The target is a thioredoxin-like fold domain-containing protein from Chloroflexota.

Target sequence: MPVVRVISALGCRPCERVKIRLEEIQGRHPDLVIDHVDMLTDEGVALSARHRIWTLPTLIIDDAIVAEGDVELPDLEAVLGFVPSGS

Starting binder: NLKLKKLKIMKMIKEQMEFFFEIFKRIKELESEERRERRREDESAYTFSKEDLKRLMRRMMREMMELVKELISLLKNSQ

Predicted complex (target, then binder):
Amino acid sequence: MPVVRVISALGCRPCERVKIRLEEIQGRHPDLVIDHVDMLTDEGVALSARHRIWTLPTLIIDDAIVAEGDVELPDLEAVLGFVPSGS
Amino acid sequence: NLKLKKLKIMKMIKEQMEFFFEIFKRIKELESEERRERRREDESAYTFSKEDLKRLMRRMMREMMELVKELISLLKNSQ
């Protein structure tokens, strides 16, 4: 599984909601690796400038934005390639 | 390859300078919005405060200075 980078900032309520949803997905897919990057770190600055990030949270996989904003759980699973099935 | 590494660093500097200018424009917009009493609360996405944007600009300046130092070092080694 590729690493999912989540660009966030202190005090970002949508970031916290998406973080909770990602943790729920990770509970069902424990091989999912999530790297939380604060926008005000050196790495966060570099990623924000490279991708022109204006929306938080922003999810990046393989140097490409895959999701932005307060993405609901089903859409988040779809973006990550975890299509829900009727098991 | 030294040439590829130099080009990569130059690209990174360019990206940060372009974004720095966009942030400056956003700060000007926020100052104008404060005067007009127009406030937009967007619970579906985080809106950067003027203070957050200023912090970002300061860190971007530090990062750009480090990239320039690295570029200068590469130029000296290549003669």
């Amino acid at each position: 599984m590729p690493v999912v980078r989540v660009i966030s900032a202190l005090g970002c309520r949508p970031c916290e909601r998406v973080k909770i949803r990602l943790e729920e997905i990770q509970g069902r897919h424990p091989d999912l690796v999530i790297d939380h990057v604060d926008m005000l770190t050196d790495e966060g600055v570099a990623l924000s400038a490279r991708h022109r990030i204006w929306t938080l949270p922003t999810l990046i996989i393989d140097d490409a934005i895959v999701a932005e904003g307060d993405v609901e759980l089903p859409d988040l699973e779809a973006v990550l390639g975890f299509v829900p099935s009727g098991s | 390859n030294l040439k590829l590494k130099k080009l990569k660093i130059m690209k990174m500097i360019k990206e940060q300078m372009e974004f720095f200018f966009e942030i400056f424009k956003r700060i000007k917009e926020l100052e104008s919005e404060e005067r007009r009493e127009r406030r937009r609360e967007d619970e579906s996405a985080y809106t950067f405060s003027k203070e957050d944007l200023k912090r970002l600009m300061r860190r971007m300046m530090r990062e750009m200075m480090e990239l320039v130092k690295e570029l200068i070092s590469l130029l000296k080694n290549s003669q």

Every structure and every effect on binding described here is computed rather than measured.

With E22A/Y46L/M60Y, the first trial, the binder is predicted to grip the target worse. In the starting design, Glu22 grazes the target's Trp54 and Met60 rests on its Val45. The binder's loop residue Tyr46 lies against the target's Cys12 and Leu56, pairing backbones with the latter. The variant has no reliable pose, so the three swaps cannot be told apart.

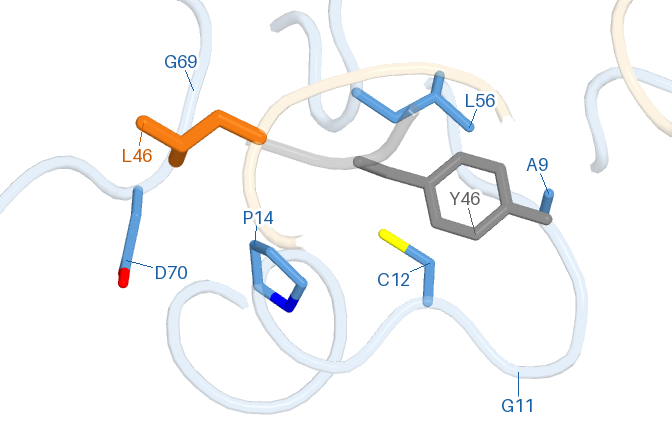
Y46L beside the target's Cys12, Pro14 and Leu56, with the old side chain gray, the new one orange and target residues blue. Here and below, any dashes link polar atoms that lie close in one sampled model; some don't hold up in repeat predictions, and the text doesn't count them.

The I23N/E43Q/Y46F variant is expected to lose affinity. The binder's Ile23 leans on the target's Trp54, and Glu43 makes a backbone hydrogen bond to the target's Arg17. Asparagine may be a poor partner for an indole ring, but the loop also loses a charge and a hydroxyl, and no dependable complex emerges to show which matters.

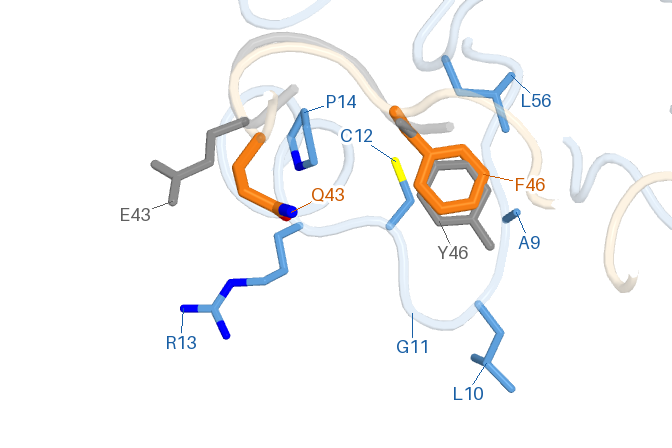
Y46F and E43Q with the target's Cys12, Arg13, Pro14 and Leu56.

Should E22V/R26K/S44K be adopted, the target would be held more weakly, by prediction. The first two swaps alter first-helix residues beside the target's Trp54, while Ser44 pairs its backbone with the target's Asp70. The placement is again uncertain, and the starting design remains the current lead.

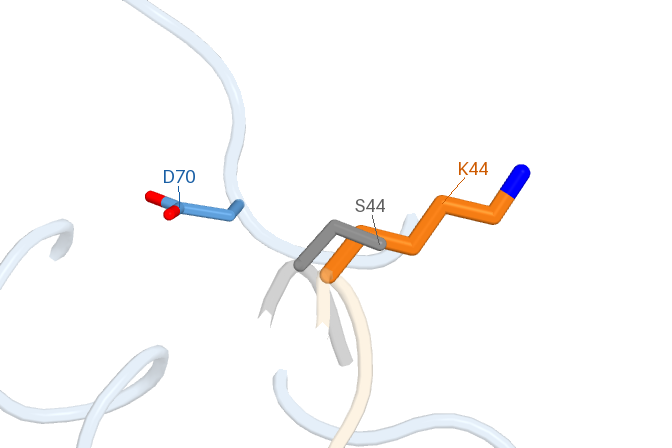
S44K next to the target's Asp70.

E15K makes the modelled binder bind worse. Glu15, on the first helix, lies against the target's Arg50. No trustworthy pose is found, but the likely trouble is that lysine brings a positive charge up to an arginine.

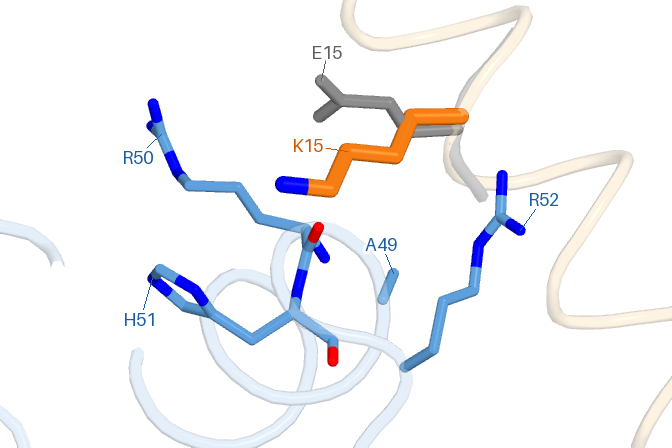
E15K laid onto the earlier design's pose, near the target's Ala49, Arg50 and Arg52.

In a word, the prediction for R26V is worse. The binder's Arg26 lies on the target's Trp54, and arginine suits an aromatic face, offering both a long aliphatic stem and a flat cation. Valine probably cannot reach as far, although the variant's pose is too uncertain to confirm it.

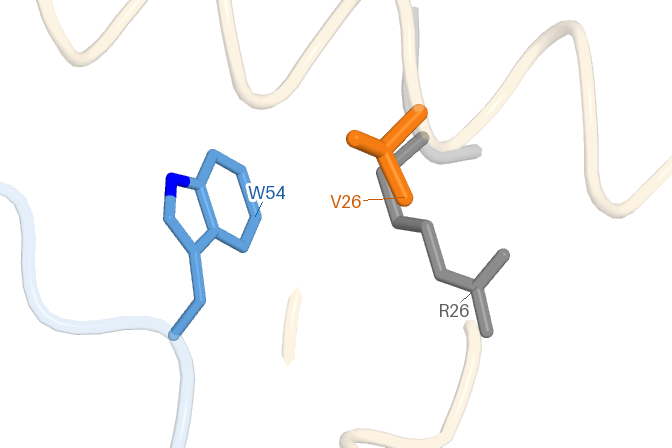
R26V beside the target's Trp54.

R59A probably gives a better binder, going by the prediction. Arg59, on the second helix, looks well employed: it touches the target's Leu40 and Thr41, hydrogen-bonds to the Leu40 backbone and forms a salt bridge with Asp42. Alanine keeps only the packing on Leu40, while the binder's Glu63 gains contact with the target's Val45. Perhaps the smaller residue lets the helix settle more comfortably. This variant becomes the current lead.

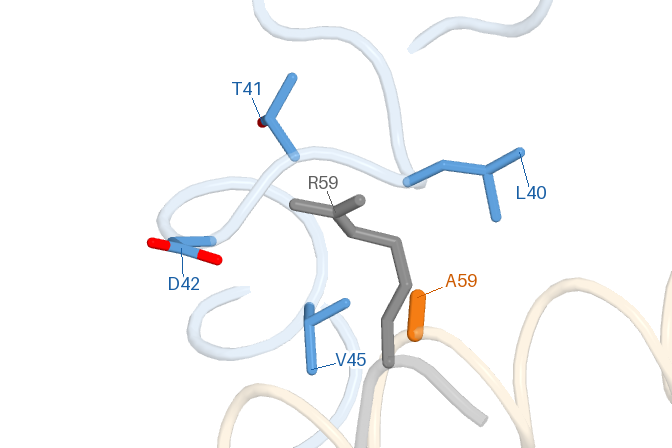
R59A facing the target's Leu40, Thr41, Asp42 and Val45.

With F48Y, the binder is computed to grip the target better. The ring at this loop position sits against the target's Met39, Trp54 and Leu56. Tyrosine preserves all of that and adds a hydrogen bond to the backbone of the target's Ile53, which plausibly explains the gain. The swap is carried forward.

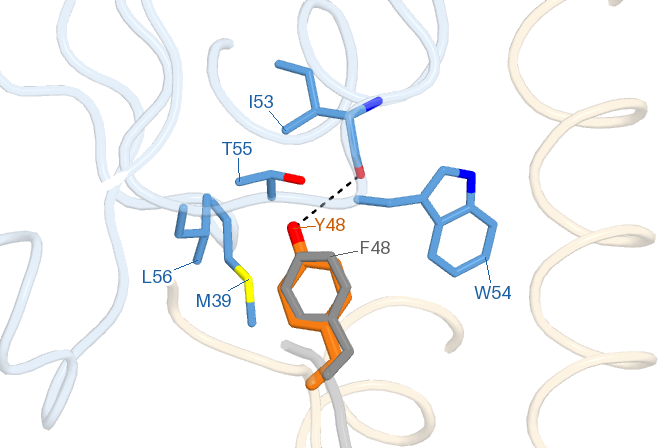
F48Y among the target's Met39, Ile53, Trp54 and Leu56.

The E15D/E22R/E43R variant is predicted to lose a great deal of affinity. In the current lead, Glu15 and Glu22 form salt bridges with the target's Arg50 and Arg52, respectively, and Glu43 makes its backbone bond to Arg17. Putting arginines near target arginines invites repulsion, but with three swaps and no credible pose, that remains an inference.

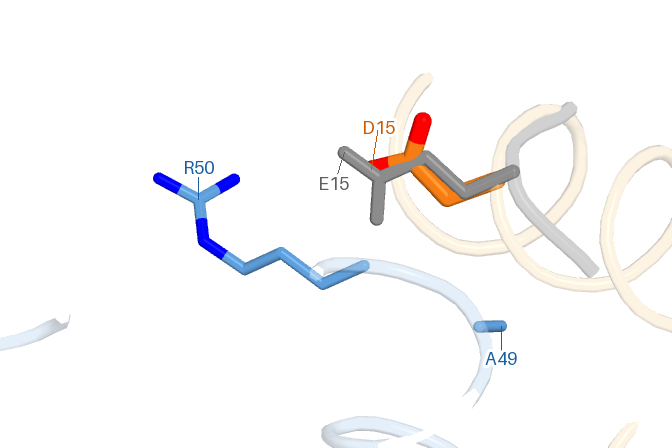
E15D laid onto the earlier design's pose, with the target's Ala49 and Arg50.

Should E29Y be adopted, the model has the target held far more weakly. Neither glutamate nor tyrosine at this first-helix position makes a lasting contact with the target, so the contacts do not explain the loss.

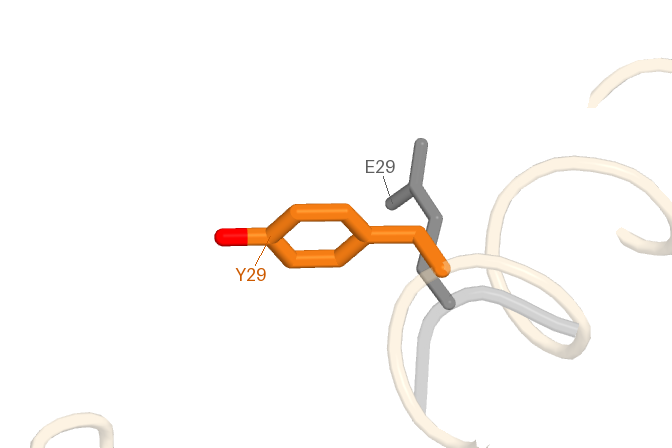
E29Y, with no target residue close enough to be drawn.

E41D/E43G/A59M makes the binder bind much worse in the prediction. The binder's Glu41 has no stable target partner, Glu43 provides the backbone bond to the target's Arg17, and Ala59 sits on its Leu40. Glycine could loosen the loop and methionine could crowd the helix, but there is no reliable structure in which to check either idea.

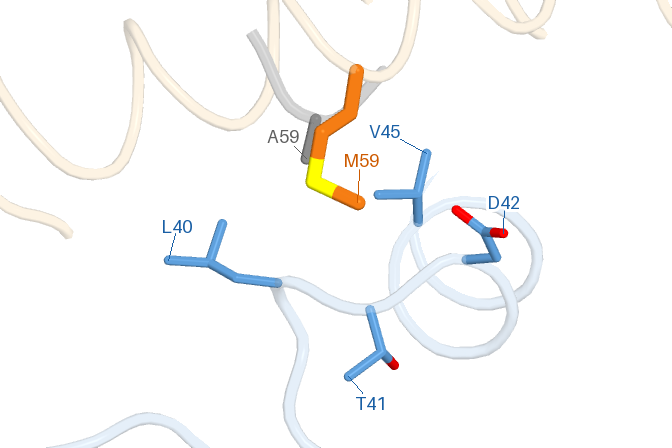
A59M near the target's Leu40, Thr41, Asp42 and Val45.

Summed up briefly, the forecast for E63L is far better. Glu63, on the second helix, touches the target's Val45 and Asp42, placing acid against acid. Leucine keeps both contacts without the charge and also reaches Ala46. Elsewhere, the binder's Arg62 gains a salt bridge to Asp42 and a hydrogen bond to the target's Leu40 backbone. The binder's Gln16 trades packing on the target's Ala49 for a hydrogen bond to the Val45 backbone. Relief of repulsion and a better hydrophobic fit probably both contribute, and this is now the current lead.

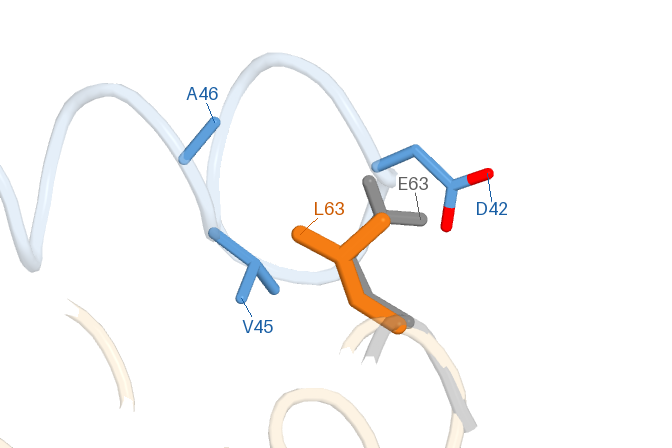
E63L against the target's Asp42, Val45 and Ala46.

E22V/D52P/M60K is probably a far worse binder, as computed. It removes Glu22, which salt-bridges the target's Arg52 and touches Trp54. It puts proline into the second helix at Asp52, which just brushes the target's Met39, and it replaces the methionine on the target's Val45 with a charge. Any of these could hurt, and the pose is too doubtful to say more.

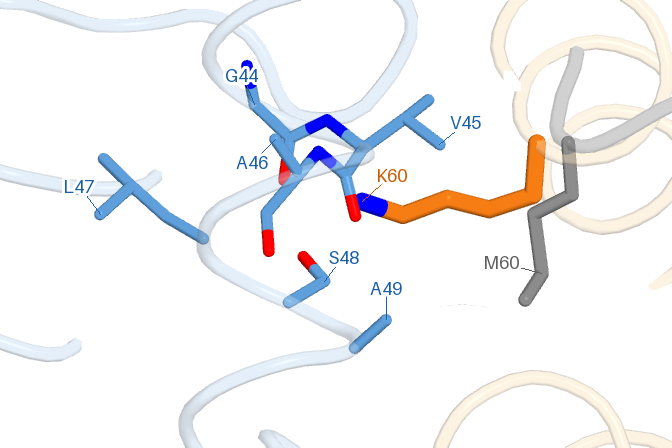
M60K laid onto the earlier design's pose, near the target's Val45, Ala46 and Ala49.

With E15D, the binder is expected to grip the target about the same. Aspartate still contacts the target's Ala49 and Arg50 but loses the salt bridge to Arg50. Set beside E15K, this suggests that avoiding a positive charge matters more than making that exact ion pair. It also points to the arginine swaps in E15D/E22R/E43R, though that trial used an earlier lead. Glu15 stays.

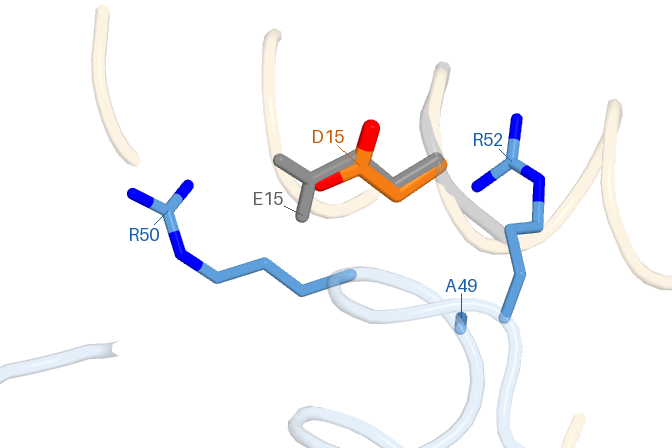
E15D with the target's Ala49, Arg50 and Arg52.

The K6I/R38Y/S44K variant gains predicted affinity. Binder positions 6 and 38 have no persistent target contact before or after, and Lys44 keeps serine's backbone pairing with the target's Asp70. Nearby in the loop, Glu41 gains a backbone hydrogen bond to the target's Arg17 and Glu43 comes to rest on its Pro14. The loop may be better seated, but no single swap can take the credit. All three pass into the current lead.

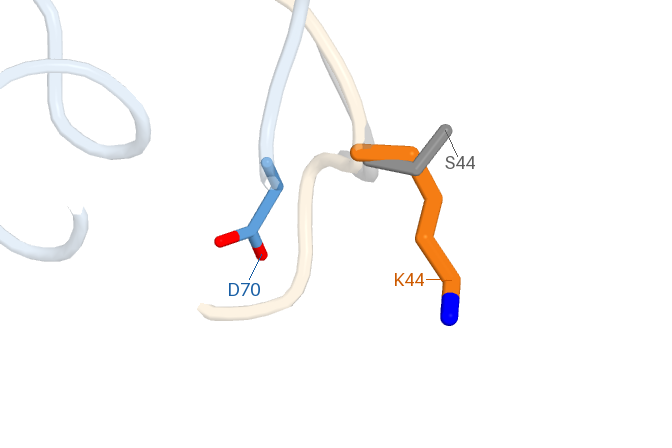
S44K alongside the target's Asp70.

Should E15D be adopted on this new background, the target is predicted to be held about equally tightly. Once more the shorter acid keeps its contacts with the target's Ala49 and Arg50 and gives up the salt bridge at no evident cost. The current lead is unchanged.

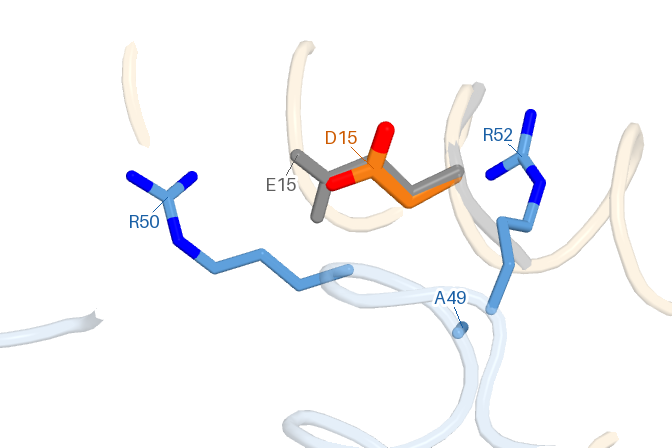
E15D near the target's Ala49, Arg50 and Arg52.

R26P/A45L/A59K makes the modelled binding far worse. Proline takes away the arginine on the target's Trp54 and is likely to distort the first helix. The binder's Ala45 lightly touches the target's Pro14, Thr55, Leu56 and Gly69, where leucine may not fit, and lysine restores a long cation beside the target's Leu40. No convincing pose results, and the effects cannot be separated.

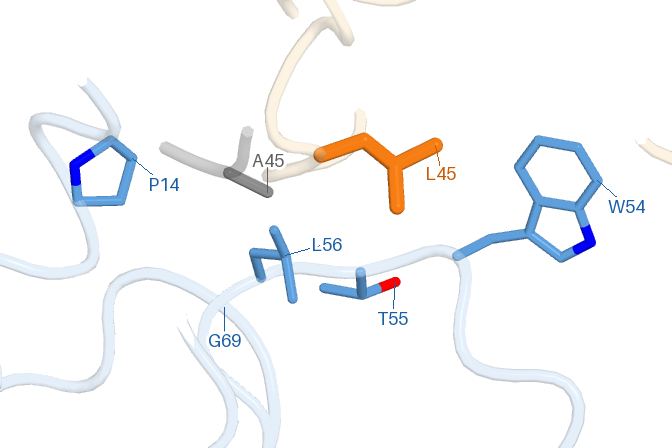
A45L among the target's Pro14, Trp54, Thr55, Leu56 and Gly69.

In a word, F19Y is predicted to be neutral. Either ring at this first-helix position fits against the target's Ser48, Ala49, Arg52 and Trp54. Tyr19 gains a hydrogen bond to the target's Ile53 backbone, but the binder's Tyr48 loses its own, so the two seem to compete for one partner. Phe19 is retained.

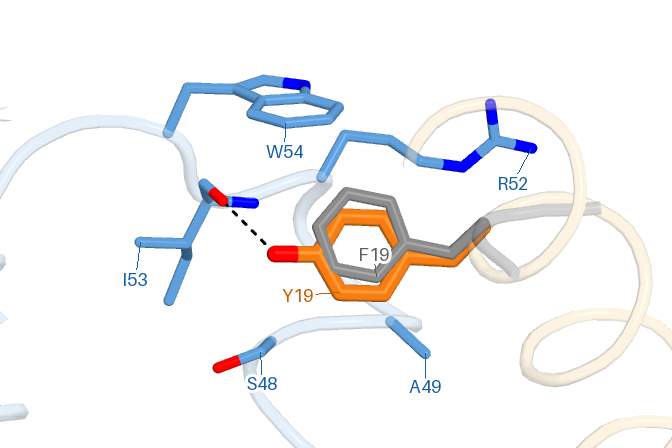
F19Y with the target's Ser48, Ala49, Arg52, Ile53 and Trp54.

The best design overall carries K6I/R38Y/S44K/F48Y/R59A/E63L. It is predicted to bind far better than the starting design, with a confidently modelled interface.

Final binder: NLKLKILKIMKMIKEQMEFFFEIFKRIKELESEERREYRREDEKAYTYSKEDLKRLMRAMMRLMMELVKELISLLKNSQ

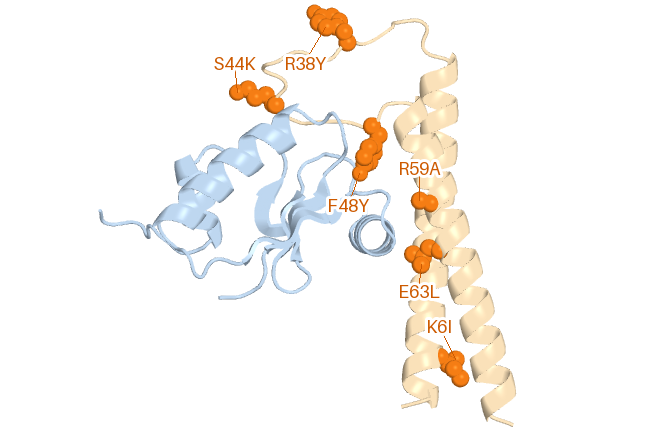
The final complex, with the target pale blue, the binder pale orange and side chains that differ from the start shown as orange spheres.

Against this target, the predictions favor covering Trp54 and its neighbors with the binder's Phe19, Ile23, the long side chain of Arg26, and Tyr48. One tyrosine reaching the target's Ile53 backbone appears to be enough. Acids at binder positions 15, 18 and 22 complement the target's Arg50 and Arg52, and either acid serves at 15.

In the loop, the favored design pairs the backbones of binder residues 44 and 46 with the target's Asp70 and Leu56, while Glu41 and Glu43 lie by its Arg13 and Arg17. Along the second helix, the target's Leu40, Val45 and Ala46 are best met by nonpolar side chains: a small alanine at 59, methionine at 60 and leucine at 63.

The predictions argue against an acid at binder position 63 beside the target's Asp42, lysine at 15, valine at 26 and, for reasons the contacts do not reveal, tyrosine at 29. Helix prolines and arginines at 22 or 43 are also suspect, though they were tried only alongside other swaps.